# Side-chain replacements in a minibinder against a HAD family phosphatase

The target is a HAD family phosphatase from an Armatimonadota bacterium.

Target sequence: MGEARSIEVLVSDVGQVLLPFDTSRVWERLLGATSLPEAEFRALLHELYHALDIDRRAEVGREFHAELVRRGGLRLRFEEFAWAWSDMFWEDAETIALIAGAPVRQRWLLSNTNALHWEFILRRFPHVVARFDGWIASHECGRCKPDPEIFRLVMRRTGLPPEAHLFIDDLAENVAAARALGMDGIVHTDAAALAEELARRGLAPG

Starting binder sequence: MENVLERLKRIYRAAQEAPADDGEALVRFLWELAILRNLYANPAFSELLSPEEREEFERLWAEAVELALEKYEEVQARAR

Folding the sequences together gives this model.
Amino acid sequence: MGEARSIEVLVSDVGQVLLPFDTSRVWERLLGATSLPEAEFRALLHELYHALDIDRRAEVGREFHAELVRRGGLRLRFEEFAWAWSDMFWEDAETIALIAGAPVRQRWLLSNTNALHWEFILRRFPHVVARFDGWIASHECGRCKPDPEIFRLVMRRTGLPPEAHLFIDDLAENVAAARALGMDGIVHTDAAALAEELARRGLAPG
Amino acid sequence: MENVLERLKRIYRAAQEAPADDGEALVRFLWELAILRNLYANPAFSELLSPEEREEFERLWAEAVELALEKYEEVQARAR
Repeated sequence: MGEARSIEVLVSDVGQVLLPFDTSRVWERLLGATSLPEAEFRALLHELYHALDIDRRAEVGREFHAELVRRGGLRLRFEEFAWAWSDMFWEDAETIALIAGAPVRQRWLLSNTNALHWEFILRRFPHVVARFDGWIASHECGRCKPDPEIFRLVMRRTGLPPEAHLFIDDLAENVAAARALGMDGIVHTDAAALAEELARRGLAPG
Repeated sequence: MENVLERLKRIYRAAQEAPADDGEALVRFLWELAILRNLYANPAFSELLSPEEREEFERLWAEAVELALEKYEEVQARAR
């Protein structure tokens, strides 16, 4: 019989956990600034997002914008585009308070994201990010959840075994990947459910 | 070249000296502290510090964040 292992680390997703978002705000702004018909612009953006591998490349934001201008007729300068592409997040104050207040030794962010969104988040929500010991972002490391290697990178940074980690993400696939490596996991839905899951583990904020 | 502990001390001093009503400065300090913490979390940077210096970093960083968050929250409360 193995010894019980207490949770020492929370690892939290950002989008749709700490920072809910609404992509319709992005589409409204971009479609208002393109010379292409809507269907063609949507298809182009989807094509470029995947072809440029936006979520796994740190230095792609200007290239992404330049292609949208060149091929998409986008009438935004880079700084305008960066804002229009990114300003879709808000704080879930209750969820943030639960995760930031839990009695653990370390708190980490683990995000599938892109360089433009992450820079915006750091500048707009530094008071949220500053509550964490660090982050692993897919565009910086070249790996996305649910790839097991991104979870192994987190564990290398925390210096603790998988069993010491509780991973919180809104996507069941990502939580399943963390569990397969031996972490505990919560599939996040809302603050009330999260409060119950944390309390069950003895991690309710004091 | 300035190491992460020296950077932290400089940021903390600036945060202590900043006017309590300067919300833009407080956002900038929180941003700098978040970046610095993430840099410190990389062994390439933290291993340049002695064990004693790492303990000092941990203590001072927590103090700096607490100070900046308290001032930030006071500014937000006044802006209501």

All structures and outcomes here are computed rather than measured, and each effect comes from comparing how a structure prediction model rates the interfaces of two designs.

1. What happens with asparagine in place of Leu30, in the binder's second helix? The design ranks far lower than the starting binder, which remains the current lead. Leu30 rests against Pro126 and His127 in a helix of the target, whereas with asparagine the binder cannot be placed on the target with any confidence. The two side chains are similar in size, but a polar amide is costly to bury without hydrogen-bond partners. The likely lesson is that these target rings need a nonpolar neighbor here.

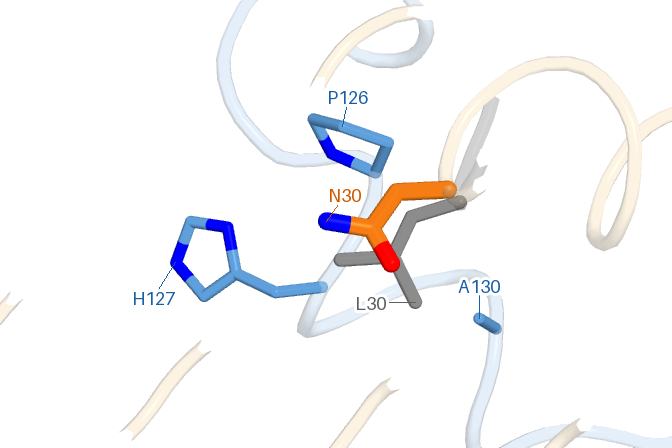
Asparagine (orange, as for all new side chains) in place of Leu30 (gray, as for all old ones), overlaid on the earlier pose beside target Pro126, His127 and Ala130 (blue). Throughout, dashed lines are the polar contacts of just the one model drawn; the discussion ignores those that don't recur across predictions.

2. How does the binder fare with tyrosine in place of Trp31, one step along the same helix? It is predicted to bind better and becomes the current lead. Tryptophan lies against the target's Leu122, Arg123 and Pro126. Tyrosine keeps that packing and adds a hydrogen bond to the target's Glu119. The gain plausibly comes from pairing an aromatic ring, which covers the nonpolar parts of those side chains, with a hydroxyl that can donate to a carboxylate.

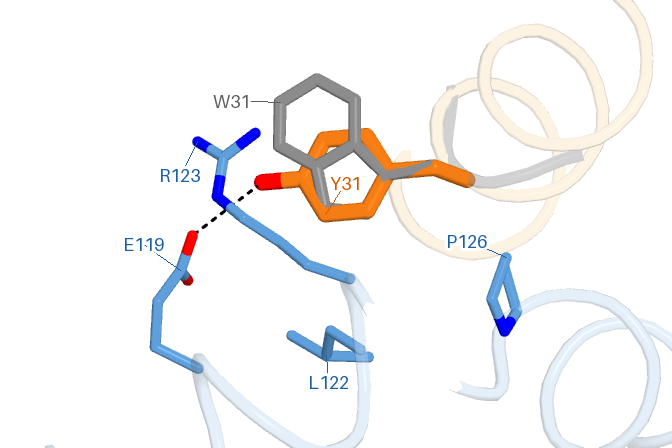
Tyrosine in place of Trp31, with target Glu119, Leu122, Arg123 and Pro126.

3. What does arginine in place of Lys71 do in the binder's fourth helix? The replacement is predicted to boost binding, so it joins Tyr31 in the current lead. Neither lysine nor arginine makes a lasting contact with the target, and both are positively charged. The contacts do not explain this gain.

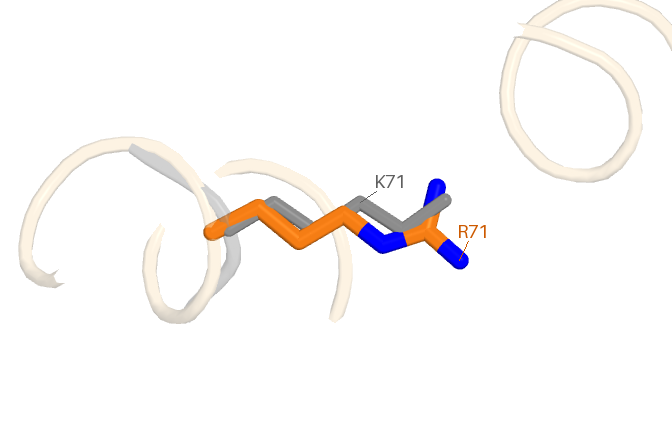
Arginine in place of Lys71, with no target residue near enough to draw.

4. What is the effect of phenylalanine in place of Val27, in the binder's second helix? This design ranks lower, and valine stays. Valine touches the target's Pro126, while the larger ring also reaches Arg124 and His127. At the same time, binder Tyr72 loses the hydrogen bond it makes to His127 in the current lead. The ring may crowd that histidine and disturb its pairing, a reminder that touching more of the target need not improve the fit.

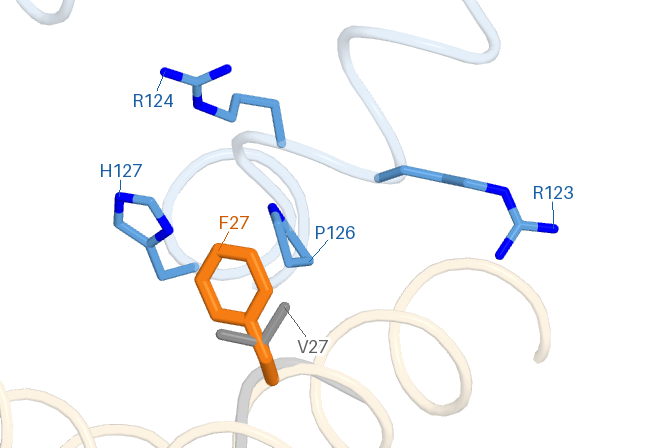
Phenylalanine in place of Val27, with target Arg123, Arg124, Pro126 and His127.

5. How does asparagine in place of Tyr72, in the binder's fourth helix, compare with the current lead? It is predicted to bind far worse and is dropped. Tyrosine both packs against the target's His127 and hydrogen-bonds to it, but the asparagine design has no reliable bound arrangement. Although an amide can form hydrogen bonds, this one is probably too short and offers too little surface to lie against the histidine.

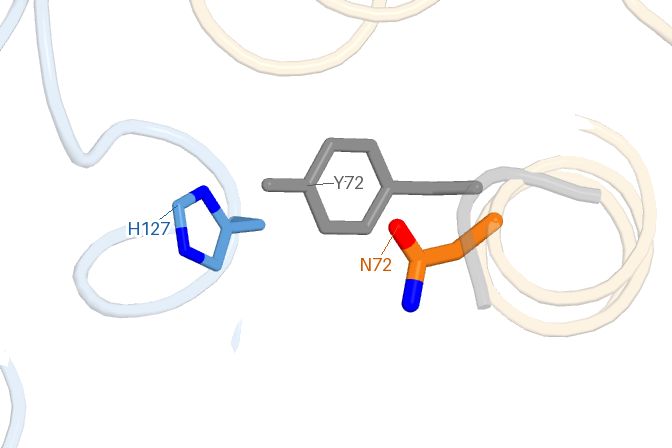
Asparagine in place of Tyr72, overlaid on the earlier pose beside target His127.

6. What follows from threonine in place of Val27 together with lysine in place of Arg37, both in the binder's second helix? The pair ranks higher, and both replacements enter the current lead. Threonine has nearly the branched shape of valine and keeps its contact with the target's Pro126. Lysine, like arginine, lies against the target's Asp133 and forms a salt bridge with it. Since the partners are unchanged, the contacts give no clear reason for the gain, and neither replacement can be credited alone.

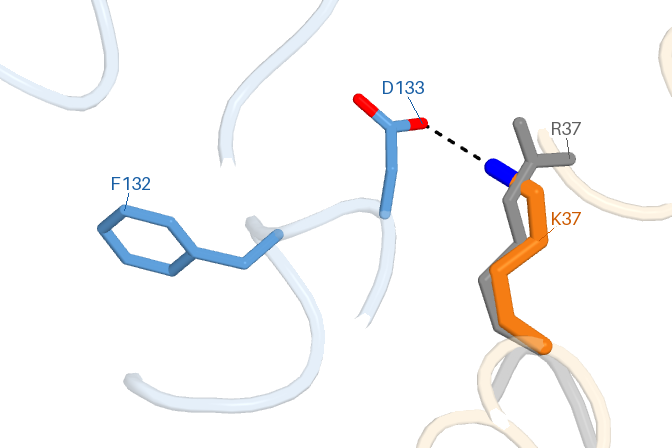
Lysine in place of Arg37, with target Phe132 and Asp133.

7. Does glutamine in place of Glu32, in the binder's second helix, make a difference? The design ranks about level with the current lead and is not adopted. The replacement removes a negative charge while preserving shape. Although position 32 is next to Tyr31, neighboring side chains on a helix point in different directions, and neither version engages the target consistently.

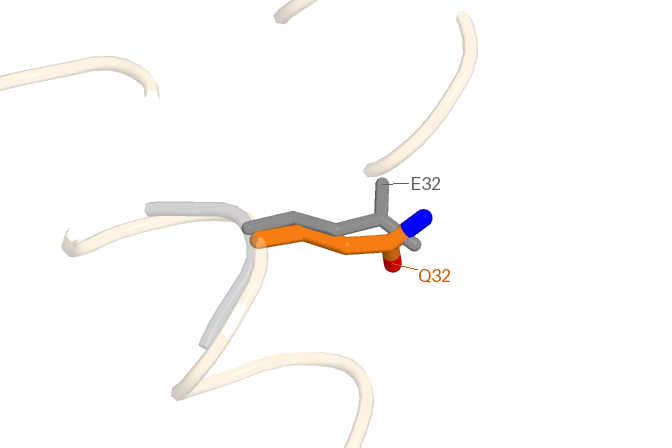
Glutamine in place of Glu32, with no target residue near enough to draw.

8. What about alanine in place of Arg78, near the end of the binder's fourth helix? Predicted binding is essentially unchanged, and arginine is retained. Neither side chain has a regular partner on the target, which may be why losing both length and positive charge matters so little.

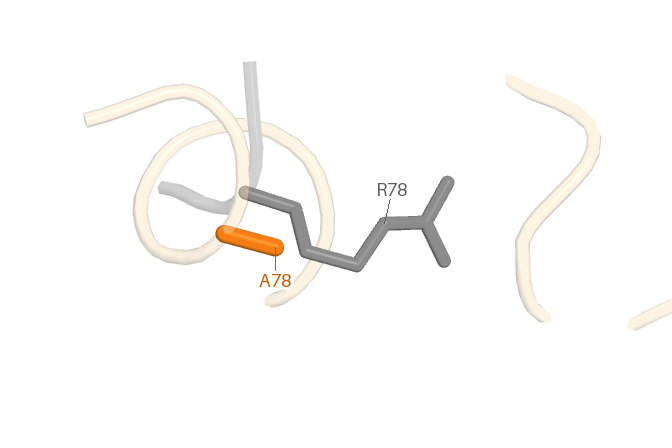
Alanine in place of Arg78, with no target residue near enough to draw.

9. How does aspartate in place of Asn42, in a binder loop, affect the ranking? It stays about the same, so the current lead stands. Asparagine only grazes the target's Arg157, and aspartate does likewise. A negative charge near arginine could in principle make a salt bridge, but none appears. The contact is probably too glancing for the charge to help.

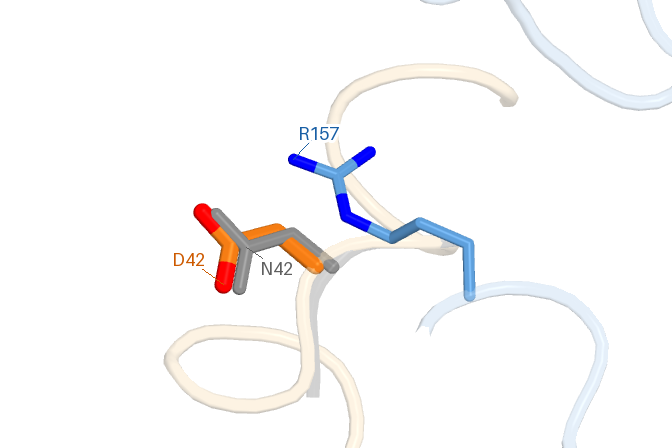
Aspartate in place of Asn42, with target Arg157.

10. What comes of arginine in place of Glu70, in the binder's fourth helix? The design is predicted to bind about as well as the current lead, which keeps glutamate. The charge is reversed, yet neither residue stays in contact with the target. The interface seems indifferent to the sign of the charge here.

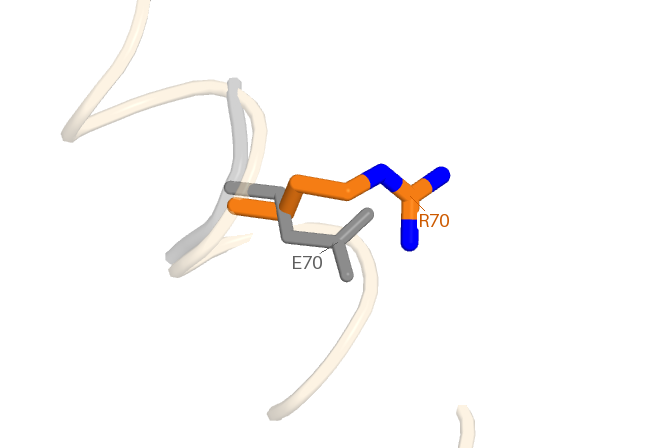
Arginine in place of Glu70, with no target residue near enough to draw.

11. Where does asparagine in place of Ile35, in the binder's second helix, leave the design? It ranks roughly even and is not carried forward. Isoleucine packs against Trp135 in a strand of the target, while asparagine only brushes Trp135 and Leu122. Elsewhere, binder Leu69 gains a contact with the target's Arg131. That may offset the looser fit, or the packing at position 35 may simply contribute little. Either way, this position accepts an amide far more readily than position 30 does.

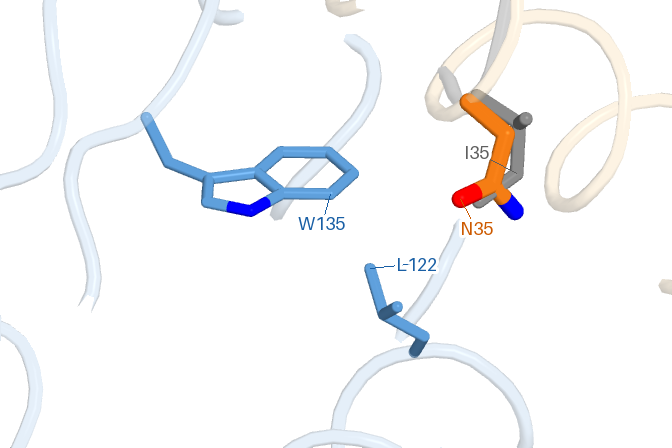
Asparagine in place of Ile35, with target Leu122 and Trp135.

12. What results from asparagine in place of Tyr31 combined with arginine in place of Lys37, both in the binder's second helix? Together they are predicted to diminish binding sharply, and neither is kept. In the current lead, Tyr31 bonds to the target's Glu119 and covers Leu122, Arg123 and Pro126, while Lys37 pairs with Asp133. The new design yields no trustworthy complex. Arg37 formed the same salt bridge in earlier leads, so losing the aromatic ring is the likelier cause, though this design does not separate the two replacements.

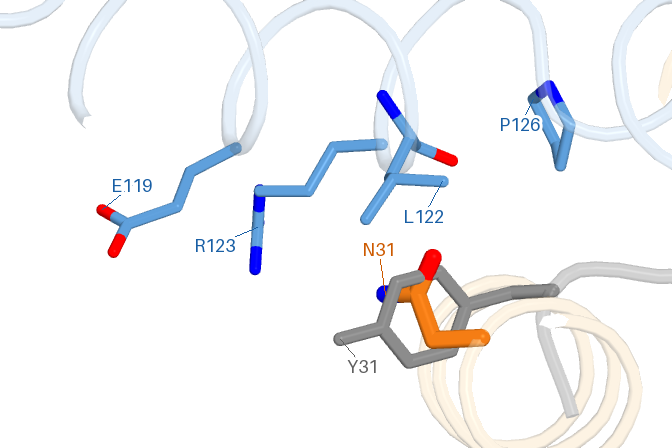
Asparagine in place of Tyr31, with target Glu119, Leu122, Arg123 and Pro126.

13. How do phenylalanine in place of Ile35 and isoleucine in place of Leu69, in the binder's second and fourth helices, work together? The design ranks much lower, and both are discarded. Phenylalanine makes only faint contact with the target's Trp135, where isoleucine sat against it. Position 69 meanwhile trades the target's His127 for Arg131. Loosened packing at position 35 was tolerated with asparagine, so the trouble may lie in the ring's bulk or in the lost support for His127. The blame cannot be assigned to either alone.

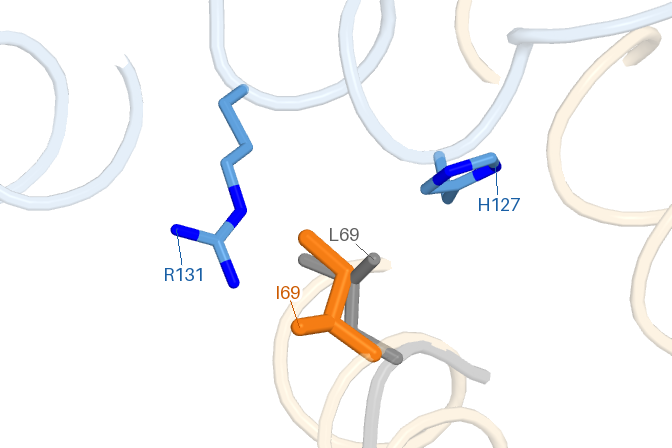
Isoleucine in place of Leu69, with target His127 and Arg131.

14. What happens with aspartate in place of Asn42 in the binder's loop, plus histidine in place of Tyr72 in its fourth helix? The ranking hardly moves, and the current lead is unchanged. Aspartate again just skims the target's Arg157, as it did when it made no difference alone. Histidine gives up tyrosine's hydrogen bond to the target's His127 but still packs against it. Set beside the asparagine at position 72, this suggests that covering His127 matters more than bonding to it. It also suggests that the lost bond is not the whole explanation for the drop with Phe27.

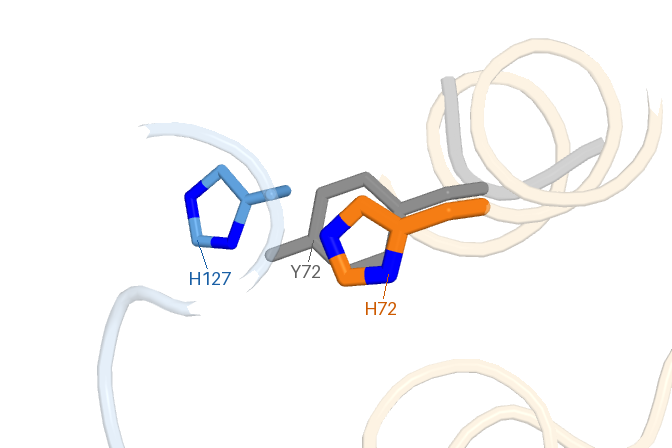
Histidine in place of Tyr72, with target His127.

15. And what of arginine in place of Tyr72, in the same helix? Binding is predicted to be much the same, so tyrosine stays. Arginine reproduces both the packing and the hydrogen bond with the target's His127. Nearby, binder Glu73 loses its salt bridge to the target's Arg131, while binder Leu69 comes into contact with that arginine. Position 72 apparently needs no aromatic ring as such, since a long side chain with a flat tip can also cover the histidine.

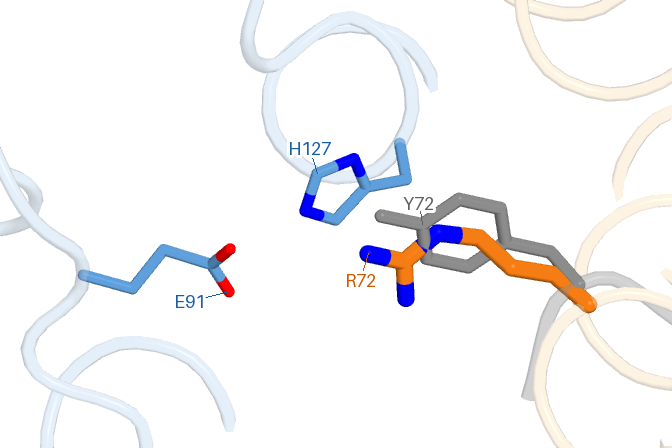
Arginine in place of Tyr72, with target Glu91 and His127.

16. What does serine in place of Thr27 do in the binder's second helix? It ranks on a par with the current lead, which keeps threonine. Threonine sits against the target's Pro126, whereas serine, shorter by a methyl group, scarcely reaches it. Taken with the phenylalanine result, this suggests that excess bulk costs more here than a looser contact.

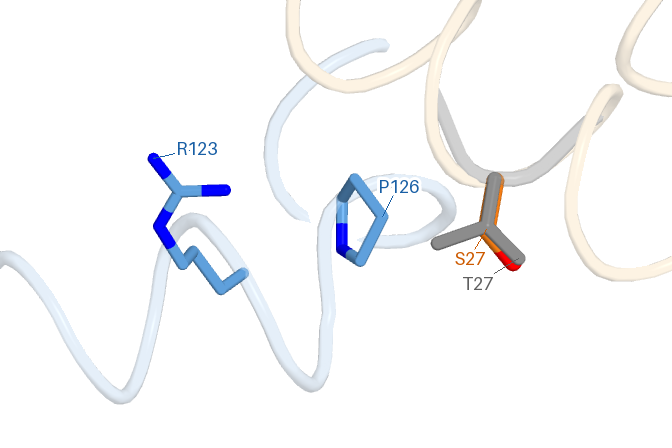
Serine in place of Thr27, with target Arg123 and Pro126.

The best design overall is the lead established in design 6. It carries threonine in place of Val27, tyrosine in place of Trp31, lysine in place of Arg37 and arginine in place of Lys71. It ranks far higher than the starting binder, and its interface is predicted with confidence.

Final binder sequence: MENVLERLKRIYRAAQEAPADDGEALTRFLYELAILKNLYANPAFSELLSPEEREEFERLWAEAVELALERYEEVQARAR

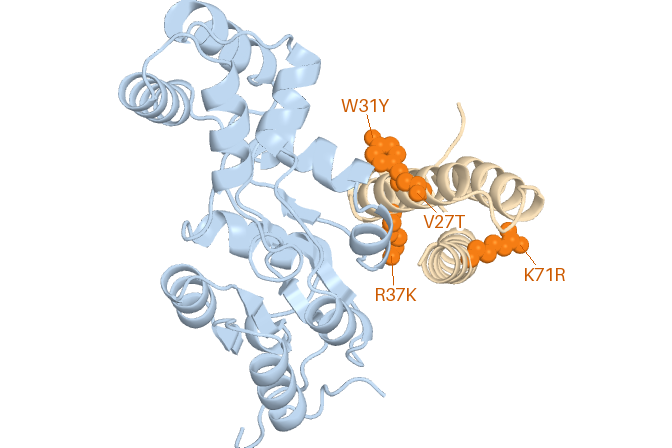
The whole final complex, with the target in pale blue, the binder in pale orange and side chains that differ from the start as orange spheres.

For this target, the predictions favor a binder that closely covers the helical surface around Pro126 and His127. That means nonpolar leucine at binder position 30 and an aromatic ring at 31, preferably tyrosine with its bond to target Glu119. Position 72 needs enough reach and surface to lie against target His127, which tyrosine, histidine and arginine all appear to supply. Position 27 suits a small side chain, such as threonine or serine.

Around that center, the favored design pairs a positive charge at binder position 37 with target Asp133, and has Arg71 for reasons the contacts leave open. Several other binder contacts were never varied, so their importance is untested: Ala34 with target Val129 and Ala130, Asn38 with the backbone of target Trp135, Ala41 with target Trp108, Trp61 with target Ala130, and Glu73 with target Arg131. The replacements tried at binder positions 32, 42, 70 and 78 make little difference.

The predictions disfavor asparagine at binder positions 30 and 72, and probably at 31, along with a bulky ring at 27 and the combination of Phe35 with Ile69.